# Editing an antibody against ribosomal protein uL23

A phenylalanine on a short helix sits at the centre of this site on uL23, a large ribosomal subunit protein from the Patescibacteria group. The starting antibody Fv surrounds it with side chains from both its heavy and light chains. All structures and binding outcomes here are computed predictions, with no laboratory measurement behind them.

The target: MLKILEPLMTEKSLNLASRGWYSFMVNREAKKREIAQRIGAQFKVHVTNVRTISVKGKTTRTGKKRLLKSASPWKKAMVHLKPNEKIDLFAVETPKK

The starting design: VH: EVQLVESGGGLIQPGGSLRLSCVVSGFTISDYAMSWIRQAPGKGLEWVSVILNQGSLKYADSVKGRFTISRDSSQNTLYLQMNSLRAEDTAVYYCARIRKSNNAWGQGTLVTVSS VL: DIQMTQSPSPLSASVGDRVTITCQASQDVFDLLNWYQQKPGKAPKLLIHDASSLEAGVPSRFSGSGSGTDFTFTISSLQPEDIATYYCQQRFLGTLTFGGGTKVEIK

Numbering runs sequentially along each chain. Binder residues are labelled heavy or light, and that phenylalanine is the target's F90.

## Heavy Q54W

Heavy Q54, in CDR-H2, rests against the target's P7. The tryptophan mutant ranks lower than the starting design and is set aside. It cannot be placed on the target with confidence, so there are no reliable contacts to explain the result.

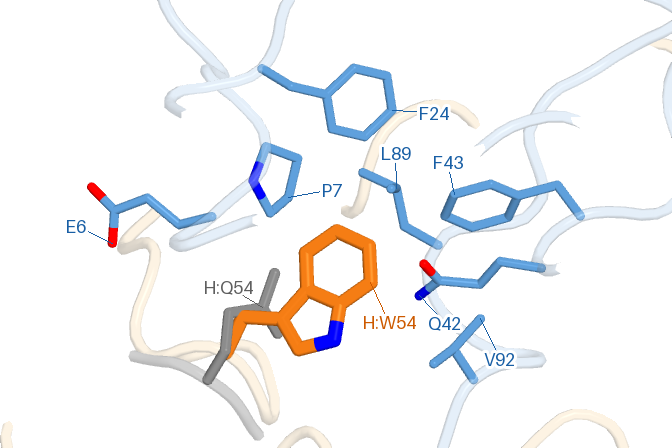
Heavy Q54W laid onto the starting pose near target P7, F43 and L89, with the old side chain gray, the new one orange and target residues blue. These views use one predicted model apiece and draw its polar contacts as dashes; the description keeps to bonds found in a majority of the models.

## Heavy K58A

Heavy K58, also in CDR-H2, lies against the target's M9 and hydrogen-bonds to its backbone. With alanine, computed binding goes up, making this the best design so far.

Heavy A58 still touches M9, but the hydrogen bond is gone, as is one from heavy S56 to the target's E6. The contacts do not explain the gain, though a shorter side chain may let the loop settle more easily.

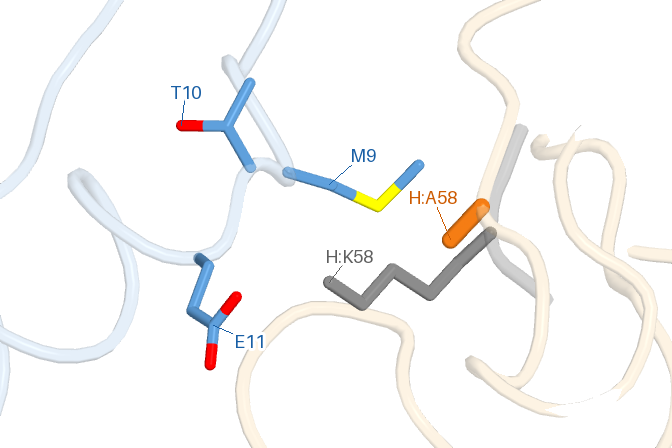
Heavy K58A beside target M9, T10 and E11.

## Heavy S56T

In the best design so far, heavy S56 hydrogen-bonds to the backbone of the target's P7. Threonine is expected to hurt, and serine stays.

Heavy T56 bonds to the target's E6 instead and leans on M9, which loses its contact with heavy A58. The added methyl group probably makes an awkward fit this close to the target's backbone.

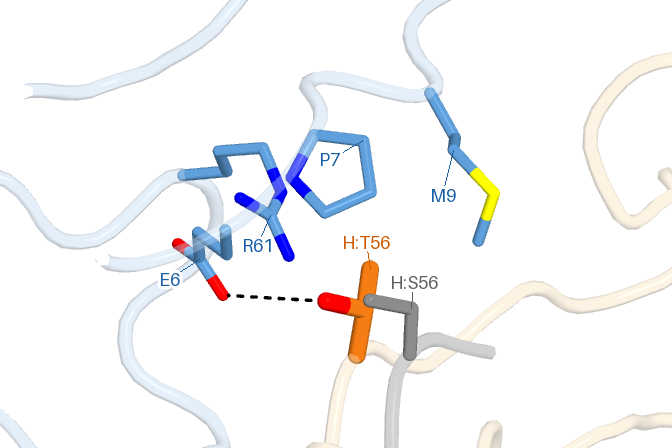
Heavy S56T with target E6, P7 and M9.

## Heavy R99K

Heavy R99, in CDR-H3, forms a salt bridge with the target's E93 in the starting model but now only grazes F90. The lysine mutant ranks about the same and is not kept. It too just brushes F90, so the swap preserves the charge and has little contact to disturb.

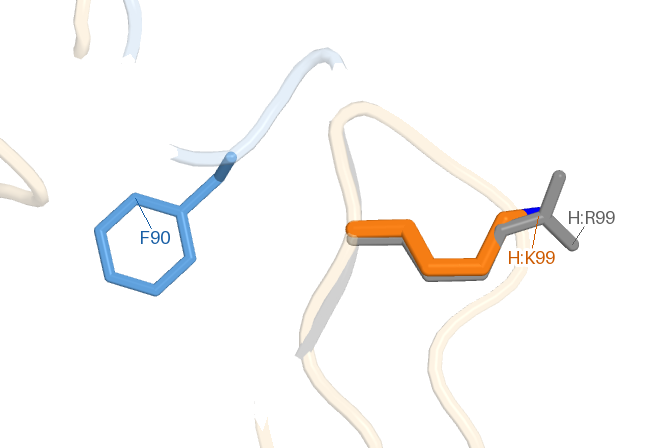
Heavy R99K near target F90.

## Light L32P

Light L32, in CDR-L1, lies across the target's K86 and D88. Computed binding drops sharply with proline, and the edit is discarded.

The mutant has no dependable predicted pose. Proline restricts the backbone and lacks an amide hydrogen, so it may distort a loop that meets the target at several points.

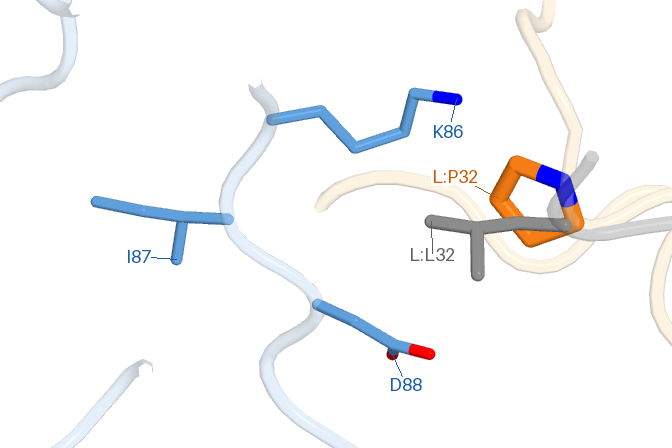
Light L32P beside target K86, I87 and D88.

## Light F30I

In the same loop, light F30 covers the target's N84, E85 and K86. The isoleucine mutant is a poorer predicted binder and is dropped.

Light I30 reaches only K86, and light F92 loses touch with the target's Y22. A flat ring seems to span this polar stretch better than a compact, branched side chain.

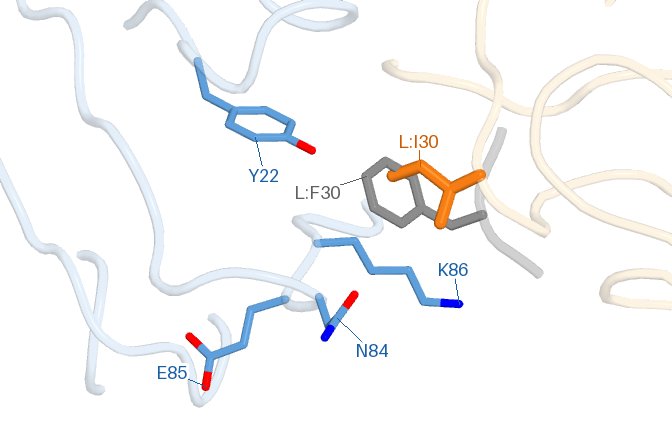
Light F30I with target Y22, N84, E85 and K86.

## Light R91Y

Light R91, in CDR-L3, both packs against the target's F90 and forms a salt bridge with D88. With tyrosine, the design is predicted to bind more weakly, so arginine remains.

The ring keeps the F90 contact but cannot replace the charge. That likely matters all the more because the acidic light D50 also sits near D88.

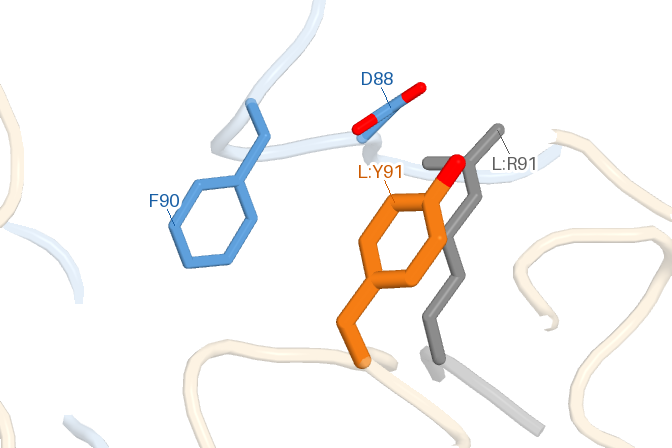
Light R91Y next to target D88 and F90.

## Heavy S56I

Here heavy S56, with its hydrogen bond to the target's P7 backbone, becomes isoleucine. This mutant ranks far lower than the best design so far and is rejected.

Heavy I56 touches the target's E6, P7 and M9, but has no hydroxyl to bond with, and heavy Q54 comes away from P7. Together with the threonine result, this suggests a position that needs to be small and polar.

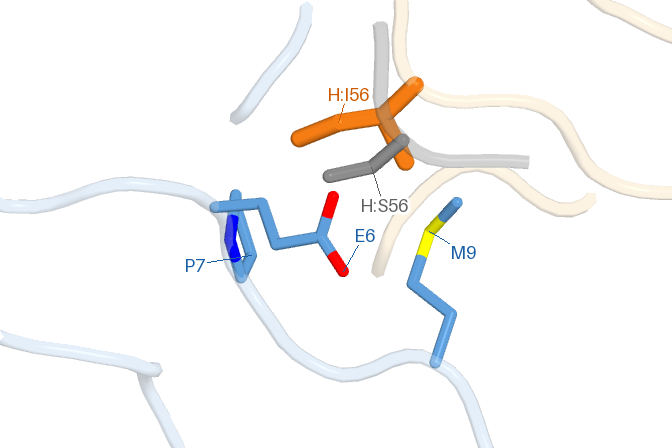
Heavy S56I among target E6, P7 and M9.

## Light L93W

Light L93, in CDR-L3, contacts the target's L14, A17 and Y22. Tryptophan is predicted to bind more tightly, and the mutant becomes the best design so far.

Light W93 keeps those partners and extends to P7, S23, F24, I87 and L89, while hydrogen-bonding to the backbone of L8. It appears to fill a hydrophobic pocket that leucine only entered, with the ring NH supplying a polar anchor.

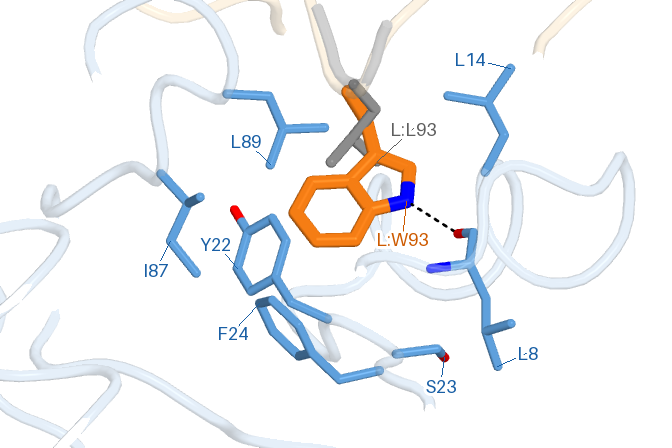
Light L93W with target L8, L14, Y22, F24, I87 and L89.

## Light D31S

Light D31, in CDR-L1, forms a salt bridge with the target's K86. Serine is expected to hurt badly and is not adopted.

Short and uncharged, light S31 hardly reaches the lysine. Losing the charge pair is the likeliest cause of the drop.

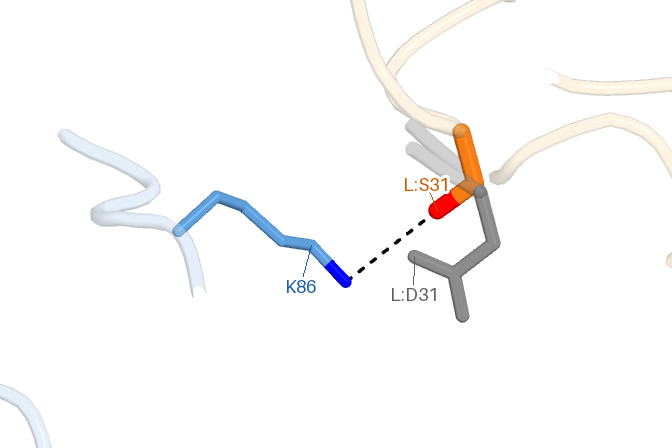
Light D31S facing target K86.

## Heavy T28V

Heavy T28, in CDR-H1, makes only glancing contact with the target's K96. Valine leaves computed binding essentially unchanged, so threonine stays.

Heavy V28 has no consistent target contact. Nearby, heavy Y32 shifts from the target's E93 to V92, and heavy D31 lets go of T94, suggesting that this edge can rearrange at little cost.

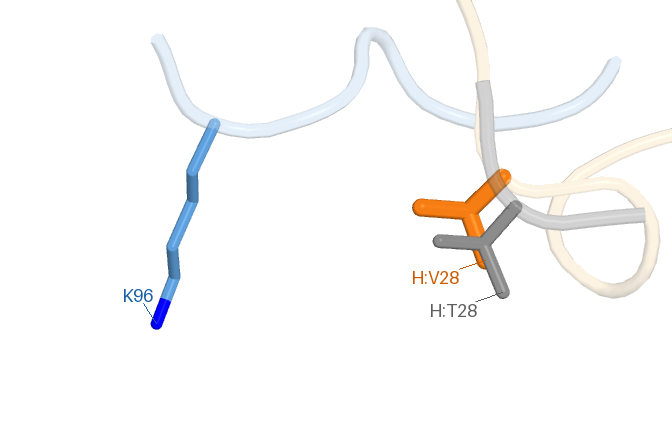
Heavy T28V near target K96.

## Light Q27S

Light Q27, in CDR-L1, skims the target's S18. The serine mutant ranks level with the best design so far and is not carried forward.

Serine makes the same faint contact, as might be expected at the rim. Elsewhere, light D31 gains packing against the target's K86, while heavy D31 and Y32 lose contacts with T94 and E93.

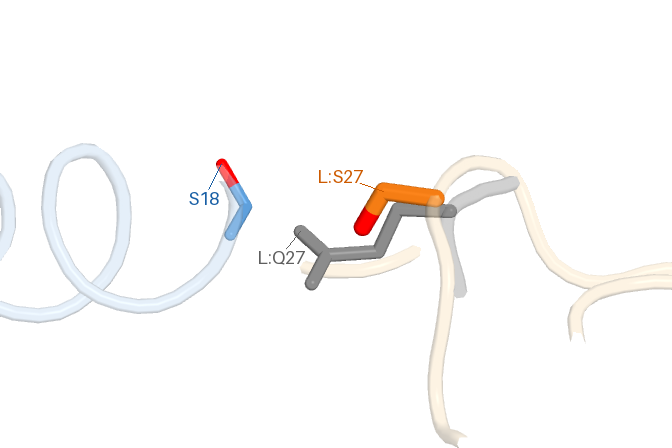
Light Q27S beside target S18.

## Heavy A33L

Heavy A33, in CDR-H1, sits directly against the target's F90. Computed binding goes down with leucine, and alanine is retained.

Leucine still touches F90, but heavy V50 no longer does, and heavy D31 and Y32 lose contacts with the target's T94 and E93. The larger side chain probably crowds an already snug pocket.

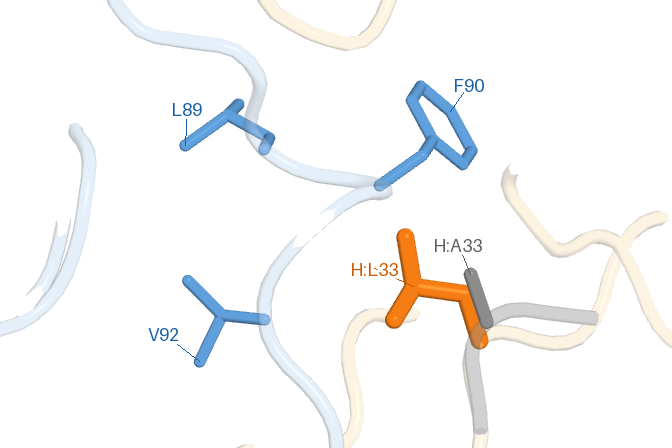
Heavy A33L with target L89, F90 and V92.

## Heavy Q54W, alongside heavy K58A + light L93W

Heavy Q54 now touches the target's E6 and P7. On this background, the tryptophan mutant ranks higher and takes over as the best design so far.

Heavy W54 keeps both contacts and adds F43, L89, V92 and P95, a hydrophobic patch well suited to a broad ring. Next door, heavy N53 gains hydrogen bonds to the backbones of V92 and E93 and packs against P95, although heavy D31 loses its backbone bond to T94.

The same edit ranked lower in the starting design. The intervening edits may steady the pose enough for the ring to find its place, but no mutant separates their roles.

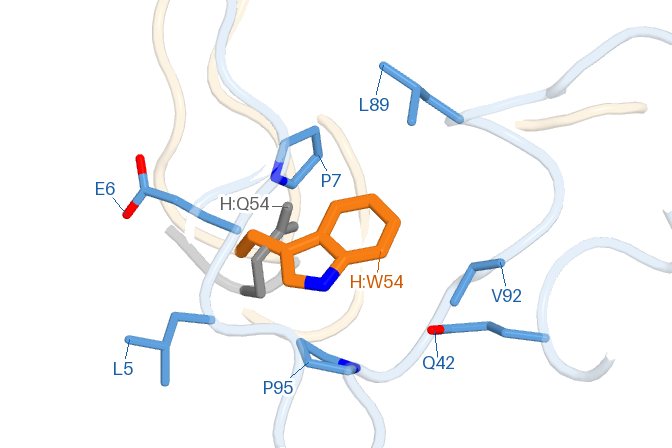
Heavy Q54W with target E6, P7, L89, V92 and P95.

## Heavy R99K, alongside heavy W54

In the current model, heavy R99 lies against the target's E93 and forms a salt bridge with it. Lysine makes no appreciable difference to predicted binding, and arginine stays.

Heavy K99 rests on V92 instead, and the salt bridge disappears along with some neighbouring contacts. Both lysine mutants suggest that this bridge contributes little.

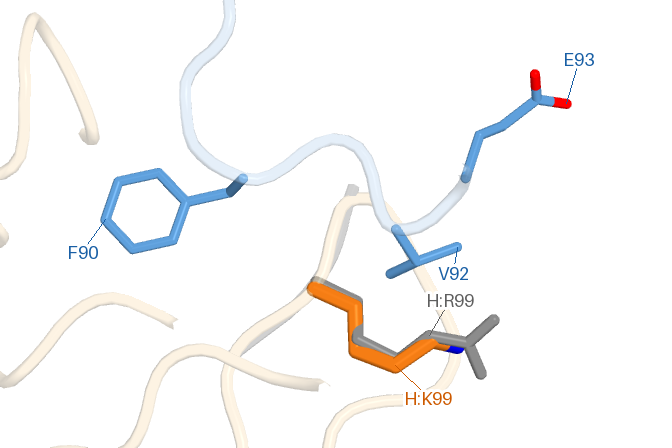
Heavy R99K near target F90, V92 and E93.

## Heavy K100R

Heavy K100, in CDR-H3, forms a salt bridge with the target's D88, touches A91 and makes a backbone-to-backbone hydrogen bond with F90. The arginine mutant is about as good a predicted binder, and lysine is kept.

Arginine preserves all these interactions, so either positive side chain seems to serve. Contacts shuffle in CDR-H2, where heavy W54 gains a bond to the target's L5 backbone while it and heavy N53 leave P95.

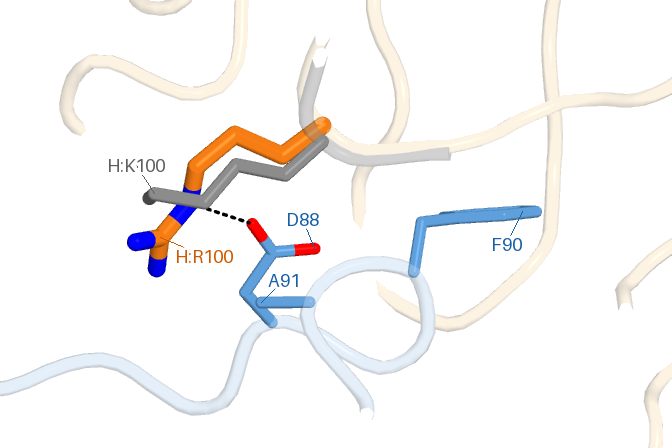
Heavy K100R with target D88, F90 and A91.

## Heavy W54I

Heavy W54 spreads over the target's E6, P7, F43, L89, V92 and P95. The isoleucine mutant is predicted to bind more weakly and is discarded.

Heavy I54 holds only P7, and heavy N53 and S56 lose hydrogen bonds to the target's backbone. Hydrophobicity alone seems insufficient without the ring's reach.

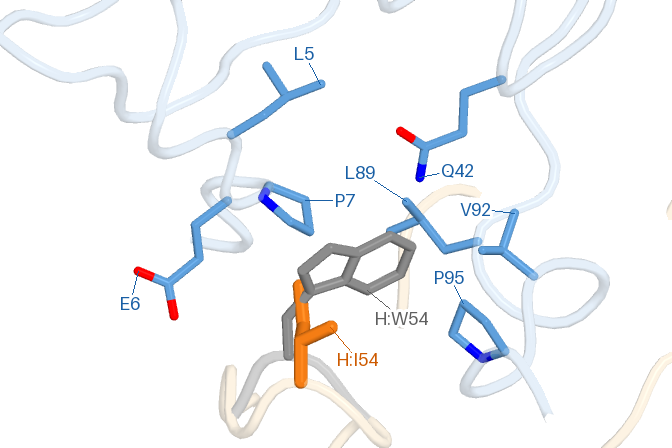
Heavy W54I with target E6, P7, L89, V92 and P95.

## What this target wants

The best design overall carries heavy Q54W+K58A and light L93W. It ranks far higher than the start, and its interface is predicted with confidence.

The final design: VH: EVQLVESGGGLIQPGGSLRLSCVVSGFTISDYAMSWIRQAPGKGLEWVSVILNWGSLAYADSVKGRFTISRDSSQNTLYLQMNSLRAEDTAVYYCARIRKSNNAWGQGTLVTVSS VL: DIQMTQSPSPLSASVGDRVTITCQASQDVFDLLNWYQQKPGKAPKLLIHDASSLEAGVPSRFSGSGSGTDFTFTISSLQPEDIATYYCQQRFWGTLTFGGGTKVEIK

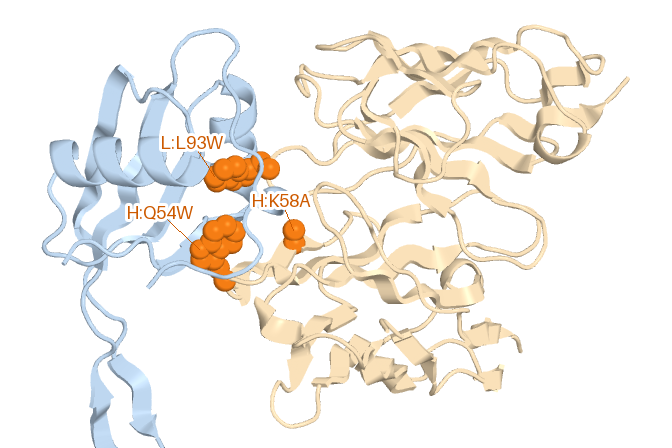
The final complex, with the target pale blue, the binder pale orange and the side chains that differ from the start as orange spheres.

The predictions favor tryptophan at light 93, in the pocket by the target's L14, Y22 and F24, and at heavy 54, over P7, F43 and V92. The latter helps only with the other retained edits in place. Around the target's F90, they favor a small heavy A33 beside the hydrophobic heavy V50, L52 and I98 and light L96. Near P7 and M9, small residues do best: serine at heavy 56 and alanine at heavy 58.

On the charged side, the models prefer light D31 opposite the target's K86, with an aromatic ring at light 30, and light R91 opposite D88. Heavy 100 meets D88 with either lysine or arginine, while heavy 28, heavy 99 and light 27 tolerate the modest swaps tried.

The changes to avoid, by these predictions, are branching at heavy 56, bulk at heavy 33, proline at light 32, isoleucine in place of the rings at light 30 and heavy 54, and loss of the charges at light 31 and 91.